# Nanobody design against an HTH LytTR-type domain-containing protein

The target is the HTH LytTR-type domain-containing protein of Philodulcilactobacillus myokoensis.

Target sequence, possibly a single domain of the protein: MKEVVNIKVNLFIDGKQSAEHADLYLKQMTDRYHKLIGELQNSDANLWGYHQDQIVPLDLKSVSKFYSSGQNIWVKMNQHDYEVKKRLYQLVKILPENFIQISRSEIVNFDLVDHLELTNTGMIKLIFKNHDFSYVSRRYVPKIKRRLGI

Starting nanobody, numbered sequentially along the chain: QVQLVESGGGLVQAGGSLRLSCTASGRTSSILYMAWFRQAPGKERDRVSAIRLDDGSTWYHDSVKGRFTISRDNAKNTVYLQMNSLKPEDTAVYYCAAQPRSLARPGMIFVYWGQGTQVTVSS

Backbone model:
Amino acid sequence: MKEVVNIKVNLFIDGKQSAEHADLYLKQMTDRYHKLIGELQNSDANLWGYHQDQIVPLDLKSVSKFYSSGQNIWVKMNQHDYEVKKRLYQLVKILPENFIQISRSEIVNFDLVDHLELTNTGMIKLIFKNHDFSYVSRRYVPKIKRRLGI
Amino acid sequence: QVQLVESGGGLVQAGGSLRLSCTASGRTSSILYMAWFRQAPGKERDRVSAIRLDDGSTWYHDSVKGRFTISRDNAKNTVYLQMNSLKPEDTAVYYCAAQPRSLARPGMIFVYWGQGTQVTVSS
Repeated sequence: MKEVVNIKVNLFIDGKQSAEHADLYLKQMTDRYHKLIGELQNSDANLWGYHQDQIVPLDLKSVSKFYSSGQNIWVKMNQHDYEVKKRLYQLVKILPENFIQISRSEIVNFDLVDHLELTNTGMIKLIFKNHDFSYVSRRYVPKIKRRLGI
Repeated sequence: QVQLVESGGGLVQAGGSLRLSCTASGRTSSILYMAWFRQAPGKERDRVSAIRLDDGSTWYHDSVKGRFTISRDNAKNTVYLQMNSLKPEDTAVYYCAAQPRSLARPGMIFVYWGQGTQVTVSS
């Protein structure tokens, strides 16, 4: 069942418009409205990866994980690491639902996970389709088990 | 919660055939996919083939397409891997794996595992 949006929408379609635009009149900003605004701005490419002097748009379908290392946040995309200028707690708020935090330091794209193995210490090792891996920390194991039905 | 038991492994000459079986027990109605993985010594565990138990749709790794066939017998809670035209590089421990229906998202993530059965293909 599709949720009914409580924003009234009026469409004006005229091929003589100089540019596409939308005016939004909202009582308050919410996380849902941030997401809608991002979609209107074609914002799937508004996350950026930084490497030396290169800046690349992130293709989330190709991102396997975001992780903290040292003072920086990194993203692994197409087997390459890029710096991301957002913190993990900010990323959790804007990433699609297939991105799930598995530790204090790591968010994983479960669409790219192939299988899991239990370690001899009781942790969960997630194995990606490209054979890379990540470990679910003990604090997060119950959440991940519930999500997987185990 | 779910137990998987493989059988049918063994030694075979190159060009030969083997048929592996995997029987599931326990909460078998909760299983959506079953699959075969293999692992040679010193190598990663790779998915070889998978089957969706509801509709029988299949997936094959490119290295085995045309040679291996996965099939199911839902009444027996069993999947099979028919392996034809075997090559020495098919030598590995073959594992049965299963994915439960309770995953919150689409795709295949295998979580239950058998103990494995050795397949050795001699040249």

All structures and outcomes here come from computation, and none has been measured in an experiment.

## CDR3 and the surface around target F110 and L148

The first variant pairs L103Y with V111A in the binder's CDR3. L103 rests against target L148, and V111 against target L116 and I150. The bond with the target is predicted to be weaker than in the starting sequence, which remains the parent. No reliable binding position emerges. Tyrosine may be too bulky, or alanine too small to cover its hydrophobic partners.

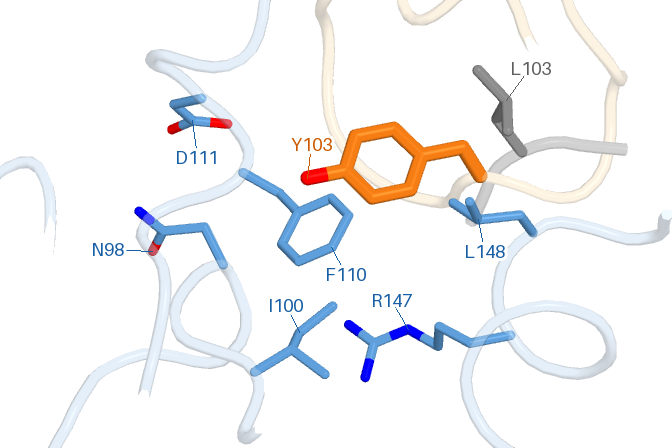
L103Y near target F110, R147 and L148, with the old side chain in gray, the new one in orange and target residues in blue. Each close-up shows one of several predicted models, with close polar atoms joined by dashes; some don't hold up in repeat predictions, and the text doesn't count them.

Next come R105W and P106Y. Binder R105 lies against target F110, hydrogen-bonds to its backbone and forms a salt bridge with target D111, while P106 has no lasting contact. The pair is likely an improvement and is carried forward. W105 only grazes D111, but Y106 settles against target N98, I100, F110 and L148. An aromatic ring covering this largely hydrophobic patch plausibly outweighs the lost salt bridge, although neither replacement is tested alone.

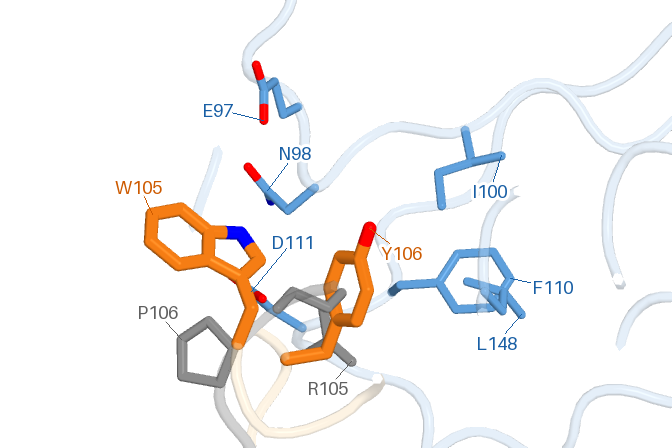
R105W and P106Y beside target N98, I100, F110, D111 and L148.

S102L and I109H follow. Binder S102 hydrogen-bonds to the backbone of target L148 and G149, and I109 leans on target F110 and V113. For this binder, the pair is expected to hinder binding severely, and it is dropped. The model cannot place the variant with confidence. Leucine lacks serine's hydrogen-bonding hydroxyl, and histidine brings polarity to a nonpolar contact, so either could be responsible.

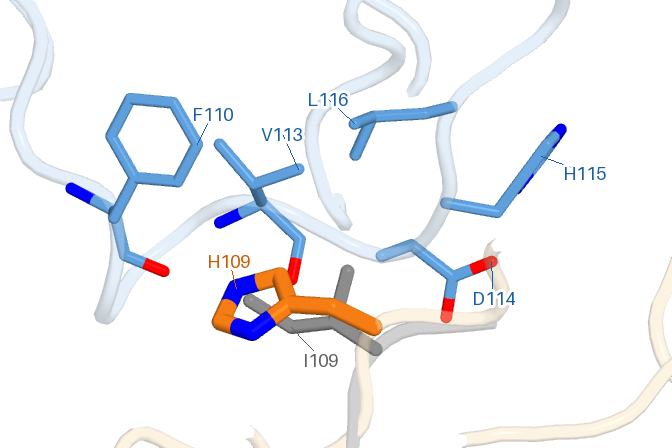
I109H, overlaid on the parent's pose, near target F110, V113 and L116.

Another variant combines Y106N with I109L, changing the ring on the target's hydrophobic patch and the isoleucine against target F110 and V113. Modelled binding is weaker than in the parent sequence, which stays. N106 hydrogen-bonds to the backbone of target F110 but loses the ring's packing, and L109 shifts to target V113, H115 and L116. Binder V111 gains target I150, while S102 loses its bond to target G149. The new contacts probably cannot repay the lost hydrophobic cover.

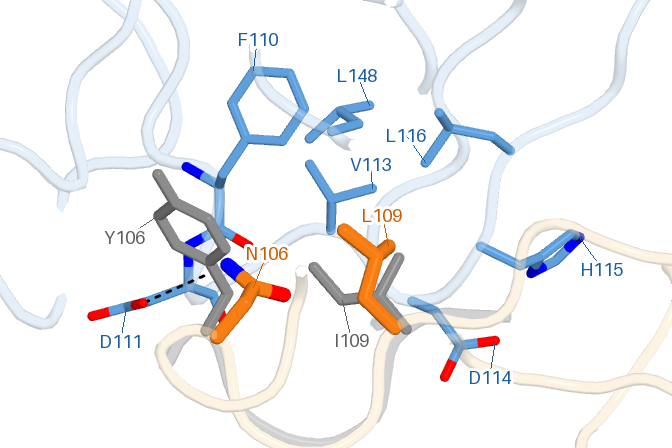
Y106N and I109L with target F110, V113, H115, L116 and L148.

R52D reverses a charge in CDR2, at a residue with no stable target contact, and comes with Y106F, which removes the hydroxyl from the ring on the patch. This is likely a setback and is not kept. D52 makes no stable contact either, and F106 touches the same target residues as tyrosine. The contacts leave the loss unexplained, and it cannot be assigned to the hydroxyl or to the charge.

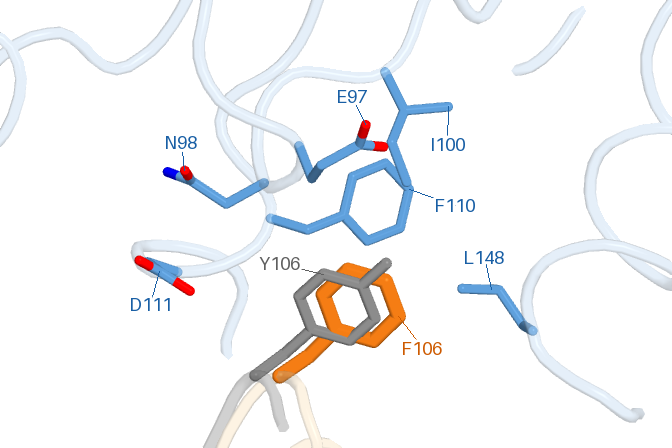
Y106F among target N98, I100, F110 and L148.

## The target's strand edge, C terminus and E97

F110H and Y112H alter the later part of CDR3. Binder F110 pairs backbone to backbone with target D114 and L116, along the edge of a strand, and Y112 brushes target I150. The replacements are predicted to hinder binding greatly, so the parent stands. No dependable complex is found. Histidine has the same backbone groups, so the harm may lie in how the side chains support the loop.

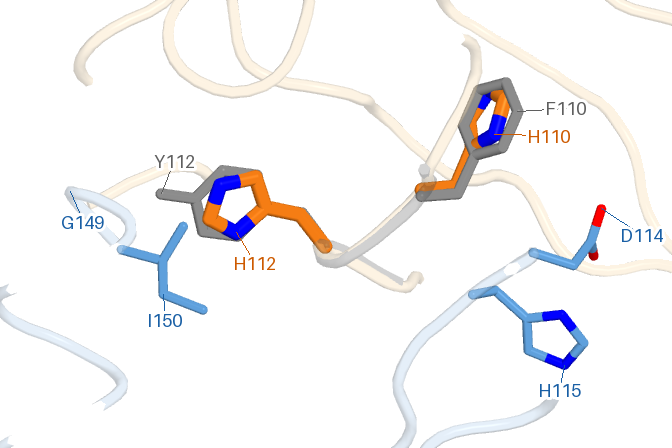
F110H and Y112H, superimposed on the parent's pose, near target D114, H115, G149 and I150.

I109L returns with Y112A. In the parent, I109 contacts target F110 and V113, and Y112 scarcely reaches target I150. The computed bond with the target is weaker, and the variant is set aside. L109 trades target F110 for L116, A112 has no lasting contact, and binder V111 picks up target I150. Binder S102 loses its hydrogen bonds to target L148 and G149. Both leucine variants disturb S102, which suggests that side-chain shape at 109 influences how the loop sits.

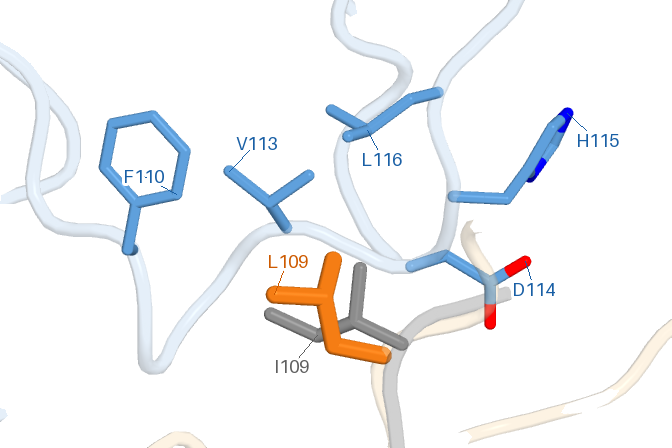
I109L beside target F110, V113 and L116.

P100L and W105N replace binder residues with only glancing contacts, to target I150 and D111 respectively. Together they are likely a major setback, and neither is retained. The model finds no convincing placement. Such light contacts hardly explain the loss, but proline restricts the backbone, and removing it may loosen CDR3.

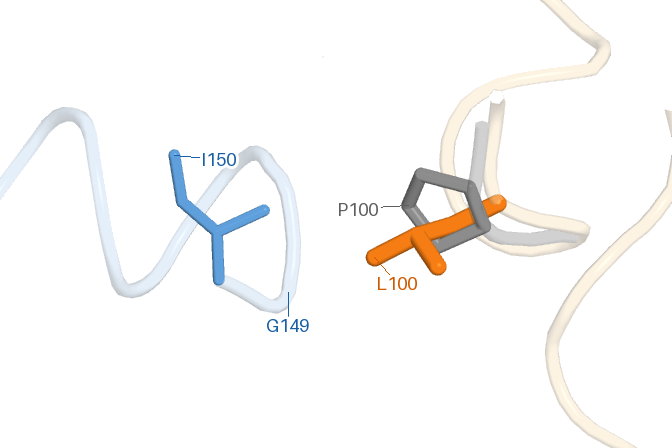
P100L near target G149 and I150.

The next variant combines L53V, at a CDR2 residue with no consistent target contact, and W105R, which exchanges the tryptophan skimming target D111 for the original arginine. The pair is predicted to help binding and enters the parent sequence. V53 also lacks a steady contact. R105 now lies against target E97 and forms a salt bridge with it, a different partner from its original D111. This charge pairing is the likelier source of the gain, though a contribution from V53 cannot be excluded.

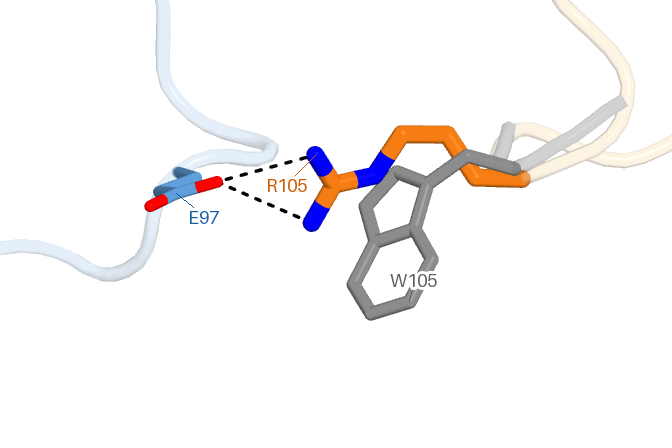
W105R next to target E97.

## CDR3 positions facing target V113 to L116

I109G, made alone, removes the binder side chain that rests on target F110 and V113. Predicted binding is far weaker than in the parent sequence, which is retained. The variant has no trustworthy docked position. Glycine both removes hydrophobic bulk and frees the backbone, probably unsettling the stretch that pairs with the target's strand.

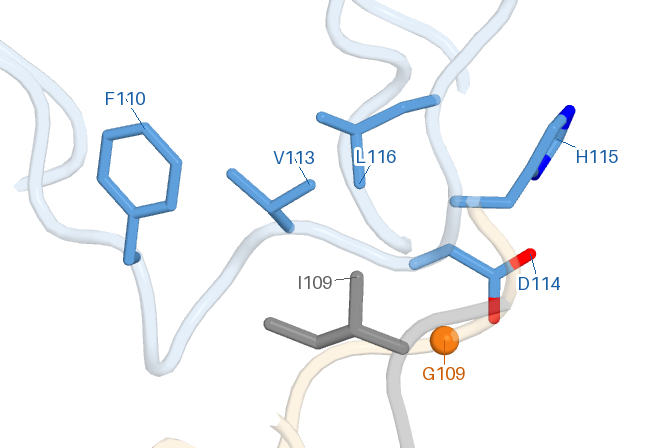
I109G near target F110, V113, D114 and L116.

Y106R is then tried with V111T. Binder Y106 covers target N98, F110 and L148, and V111 contacts target L116. The combination is likely a large setback and goes no further. Its position on the target cannot be modelled reliably. Both replacements put polar or charged groups against hydrophobic surface, where shedding water is costly, and either may account for the result.

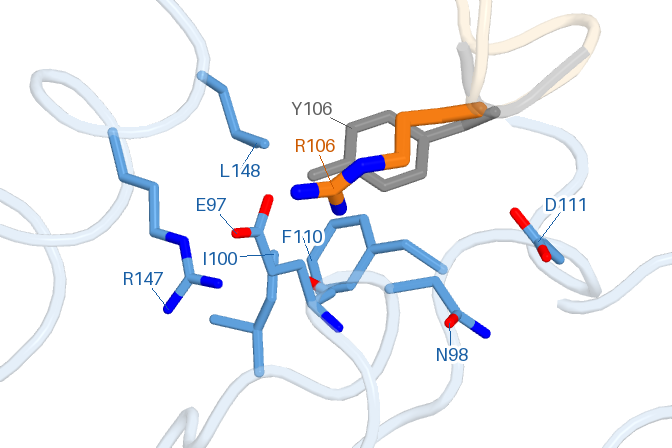
Y106R, placed on the parent's pose, with target N98, I100, F110 and L148.

F110Y adds a hydroxyl to the binder residue whose backbone pairs with target D114 and L116. For this binder, the replacement is expected to hinder binding severely, and phenylalanine stays. The backbone bonds survive, binder V111 gains target I150, and binder I109 loses target F110. These small shifts do not explain so large a loss. The ring may occupy a snug, nonpolar space with no room for a hydroxyl.

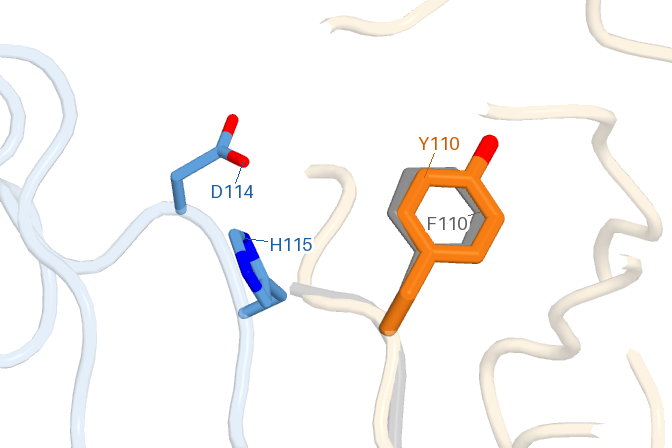
Binder F110Y beside target D114 and H115.

## CDR1 and the CDR3 segment along the strand

Y33R changes a CDR1 residue that has no persistent contact with the target. The bond with the target is predicted to be stronger than in the parent sequence, and the replacement is carried forward. R33 makes no steady contact either, and binder I109 loses its packing against target F110. Although the gain belongs to this single replacement, the contacts do not account for it. An indirect effect on loop shape or overall charge is possible.

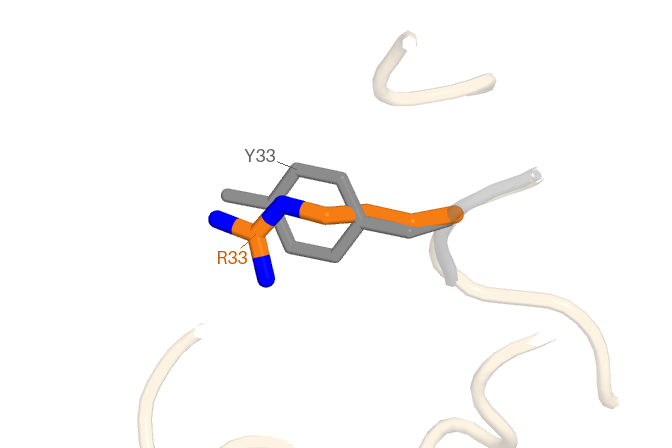
Y33R, with no target residue close enough to be drawn.

I109S and F110G shrink neighbouring binder residues. I109 now rests on target V113 and L116, and F110 makes its backbone bonds to target D114 and L116. The pair is likely a serious setback and is discarded. S109 hydrogen-bonds to both the backbone and side chain of D114, while G110 keeps only the L116 bond. Binder M108 moves against target F110 and V113, and V111 reaches target I150. The rearranged loop apparently cannot compensate for the missing hydrophobic side chains.

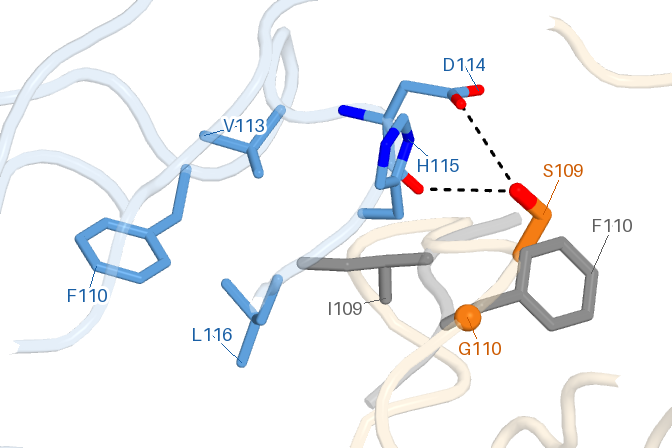
Binder I109S and F110G along target V113, D114, H115 and L116.

F110M puts a flexible hydrophobic chain on the binder residue paired with target D114 and L116. It is predicted to hinder binding greatly, leaving the parent unchanged. M110 keeps the backbone bond to L116 but loses the one to D114. Binder R47 gains a bond to the D114 backbone, and binder I109 and V111 pick up target H115 and I150, respectively. Together with the tyrosine result, this suggests that the position needs phenylalanine's particular shape as well as its nonpolar character.

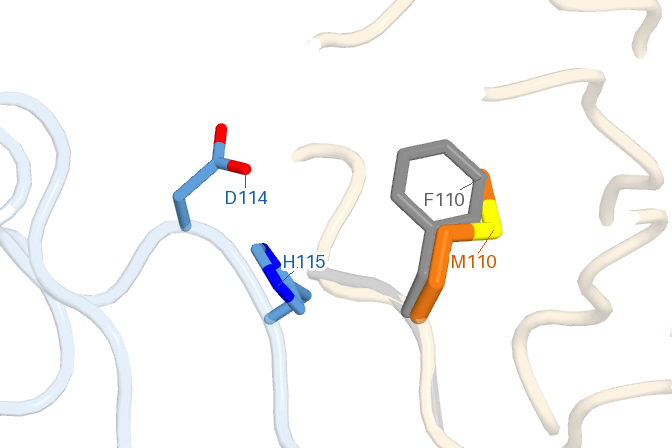
Binder F110M near target D114 and H115.

Y106N is next paired with F110T. Binder Y106 sits on target N98, F110 and L148, while binder F110 joins the strand at target D114 and L116. Modelled binding is far weaker than in the parent sequence, which is kept. No well-defined complex results. Small polar residues replace aromatic rings at separate anchoring points, probably weakening both, though their shares cannot be separated.

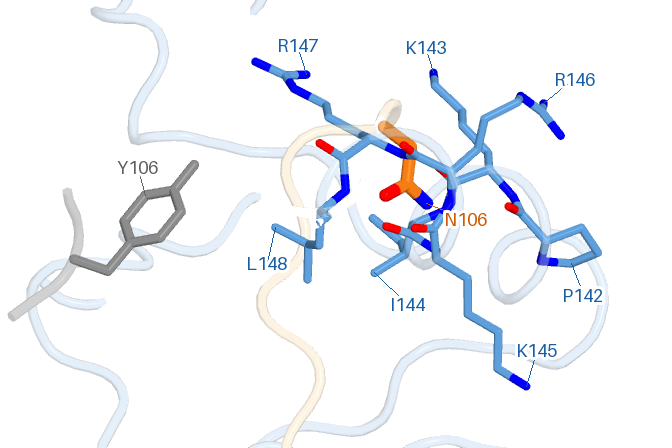
Y106N, overlaid on the parent's pose, near target residues P142 to L148.

M108L and Y112H change binder residues at the fringe of the interface. M108 lightly touches target V113, D114 and K129, and Y112 grazes target G149 and I150. This is likely a major setback, and the parent stands. The binding position becomes uncertain, which these faint contacts do little to explain. Every variant that replaces Y112 fares worse, hinting at a structural role, but each carries another replacement too.

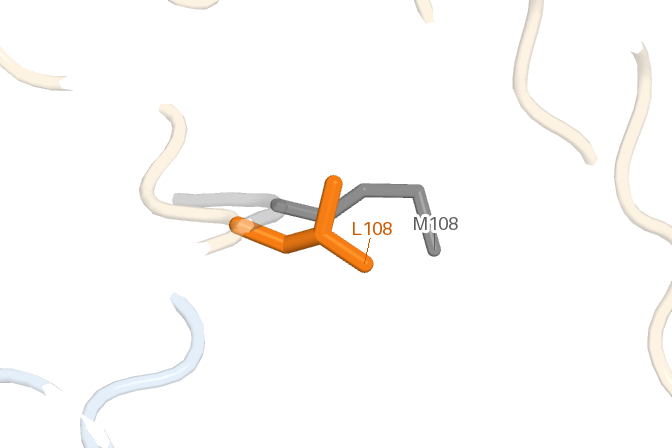
M108L, with no target residue near enough to be shown.

## The resulting design and the interface as a whole

The best design carries Y33R, L53V and P106Y, with R105 back as it began. It is predicted to bind far better than the starting nanobody, and its interface is modelled with confidence.

Final sequence: QVQLVESGGGLVQAGGSLRLSCTASGRTSSILRMAWFRQAPGKERDRVSAIRVDDGSTWYHDSVKGRFTISRDNAKNTVYLQMNSLKPEDTAVYYCAAQPRSLARYGMIFVYWGQGTQVTVSS

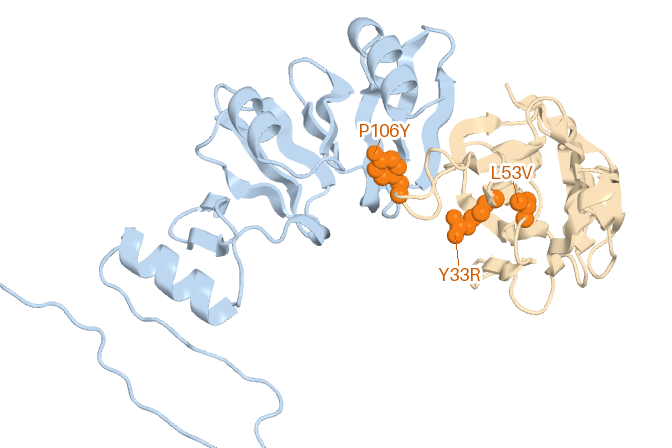
The whole final complex, with the target in pale blue, the binder in pale orange and side chains that differ from the start as orange spheres.

The predictions favor a CDR3 that pairs with the target's strand at D114 and L116 while covering the hydrophobic surface beside it. Binder position 110 does best as phenylalanine, since even tyrosine and methionine fare far worse. Position 109 favors isoleucine against target V113 and L116, and position 106 an aromatic ring, with tyrosine the best supported, over target N98, F110 and L148. Binder L103 and V111 add nonpolar contacts to target L148 and L116, though their replacements are only tested in pairs.

Polar contacts surround this core. The models favor serine at binder 102 for the backbone of target L148 and G149, and arginine at 105 for target E97. The framework, never varied here, also contributes: R45 and R47 form salt bridges with target E117 and D114, E44 hydrogen-bonds to target H131, and F37 and W113 rest on target H115, with W113 also bonding to the backbone of target L116. R33 and V53 are worth keeping, although no direct contact explains their value.

The predictions argue against small, polar or charged residues at binder positions 106, 109, 110 and 111, even when new hydrogen bonds appear. They also counsel caution at P100, M108 and Y112, which make little contact with the target but may help hold CDR3 in shape.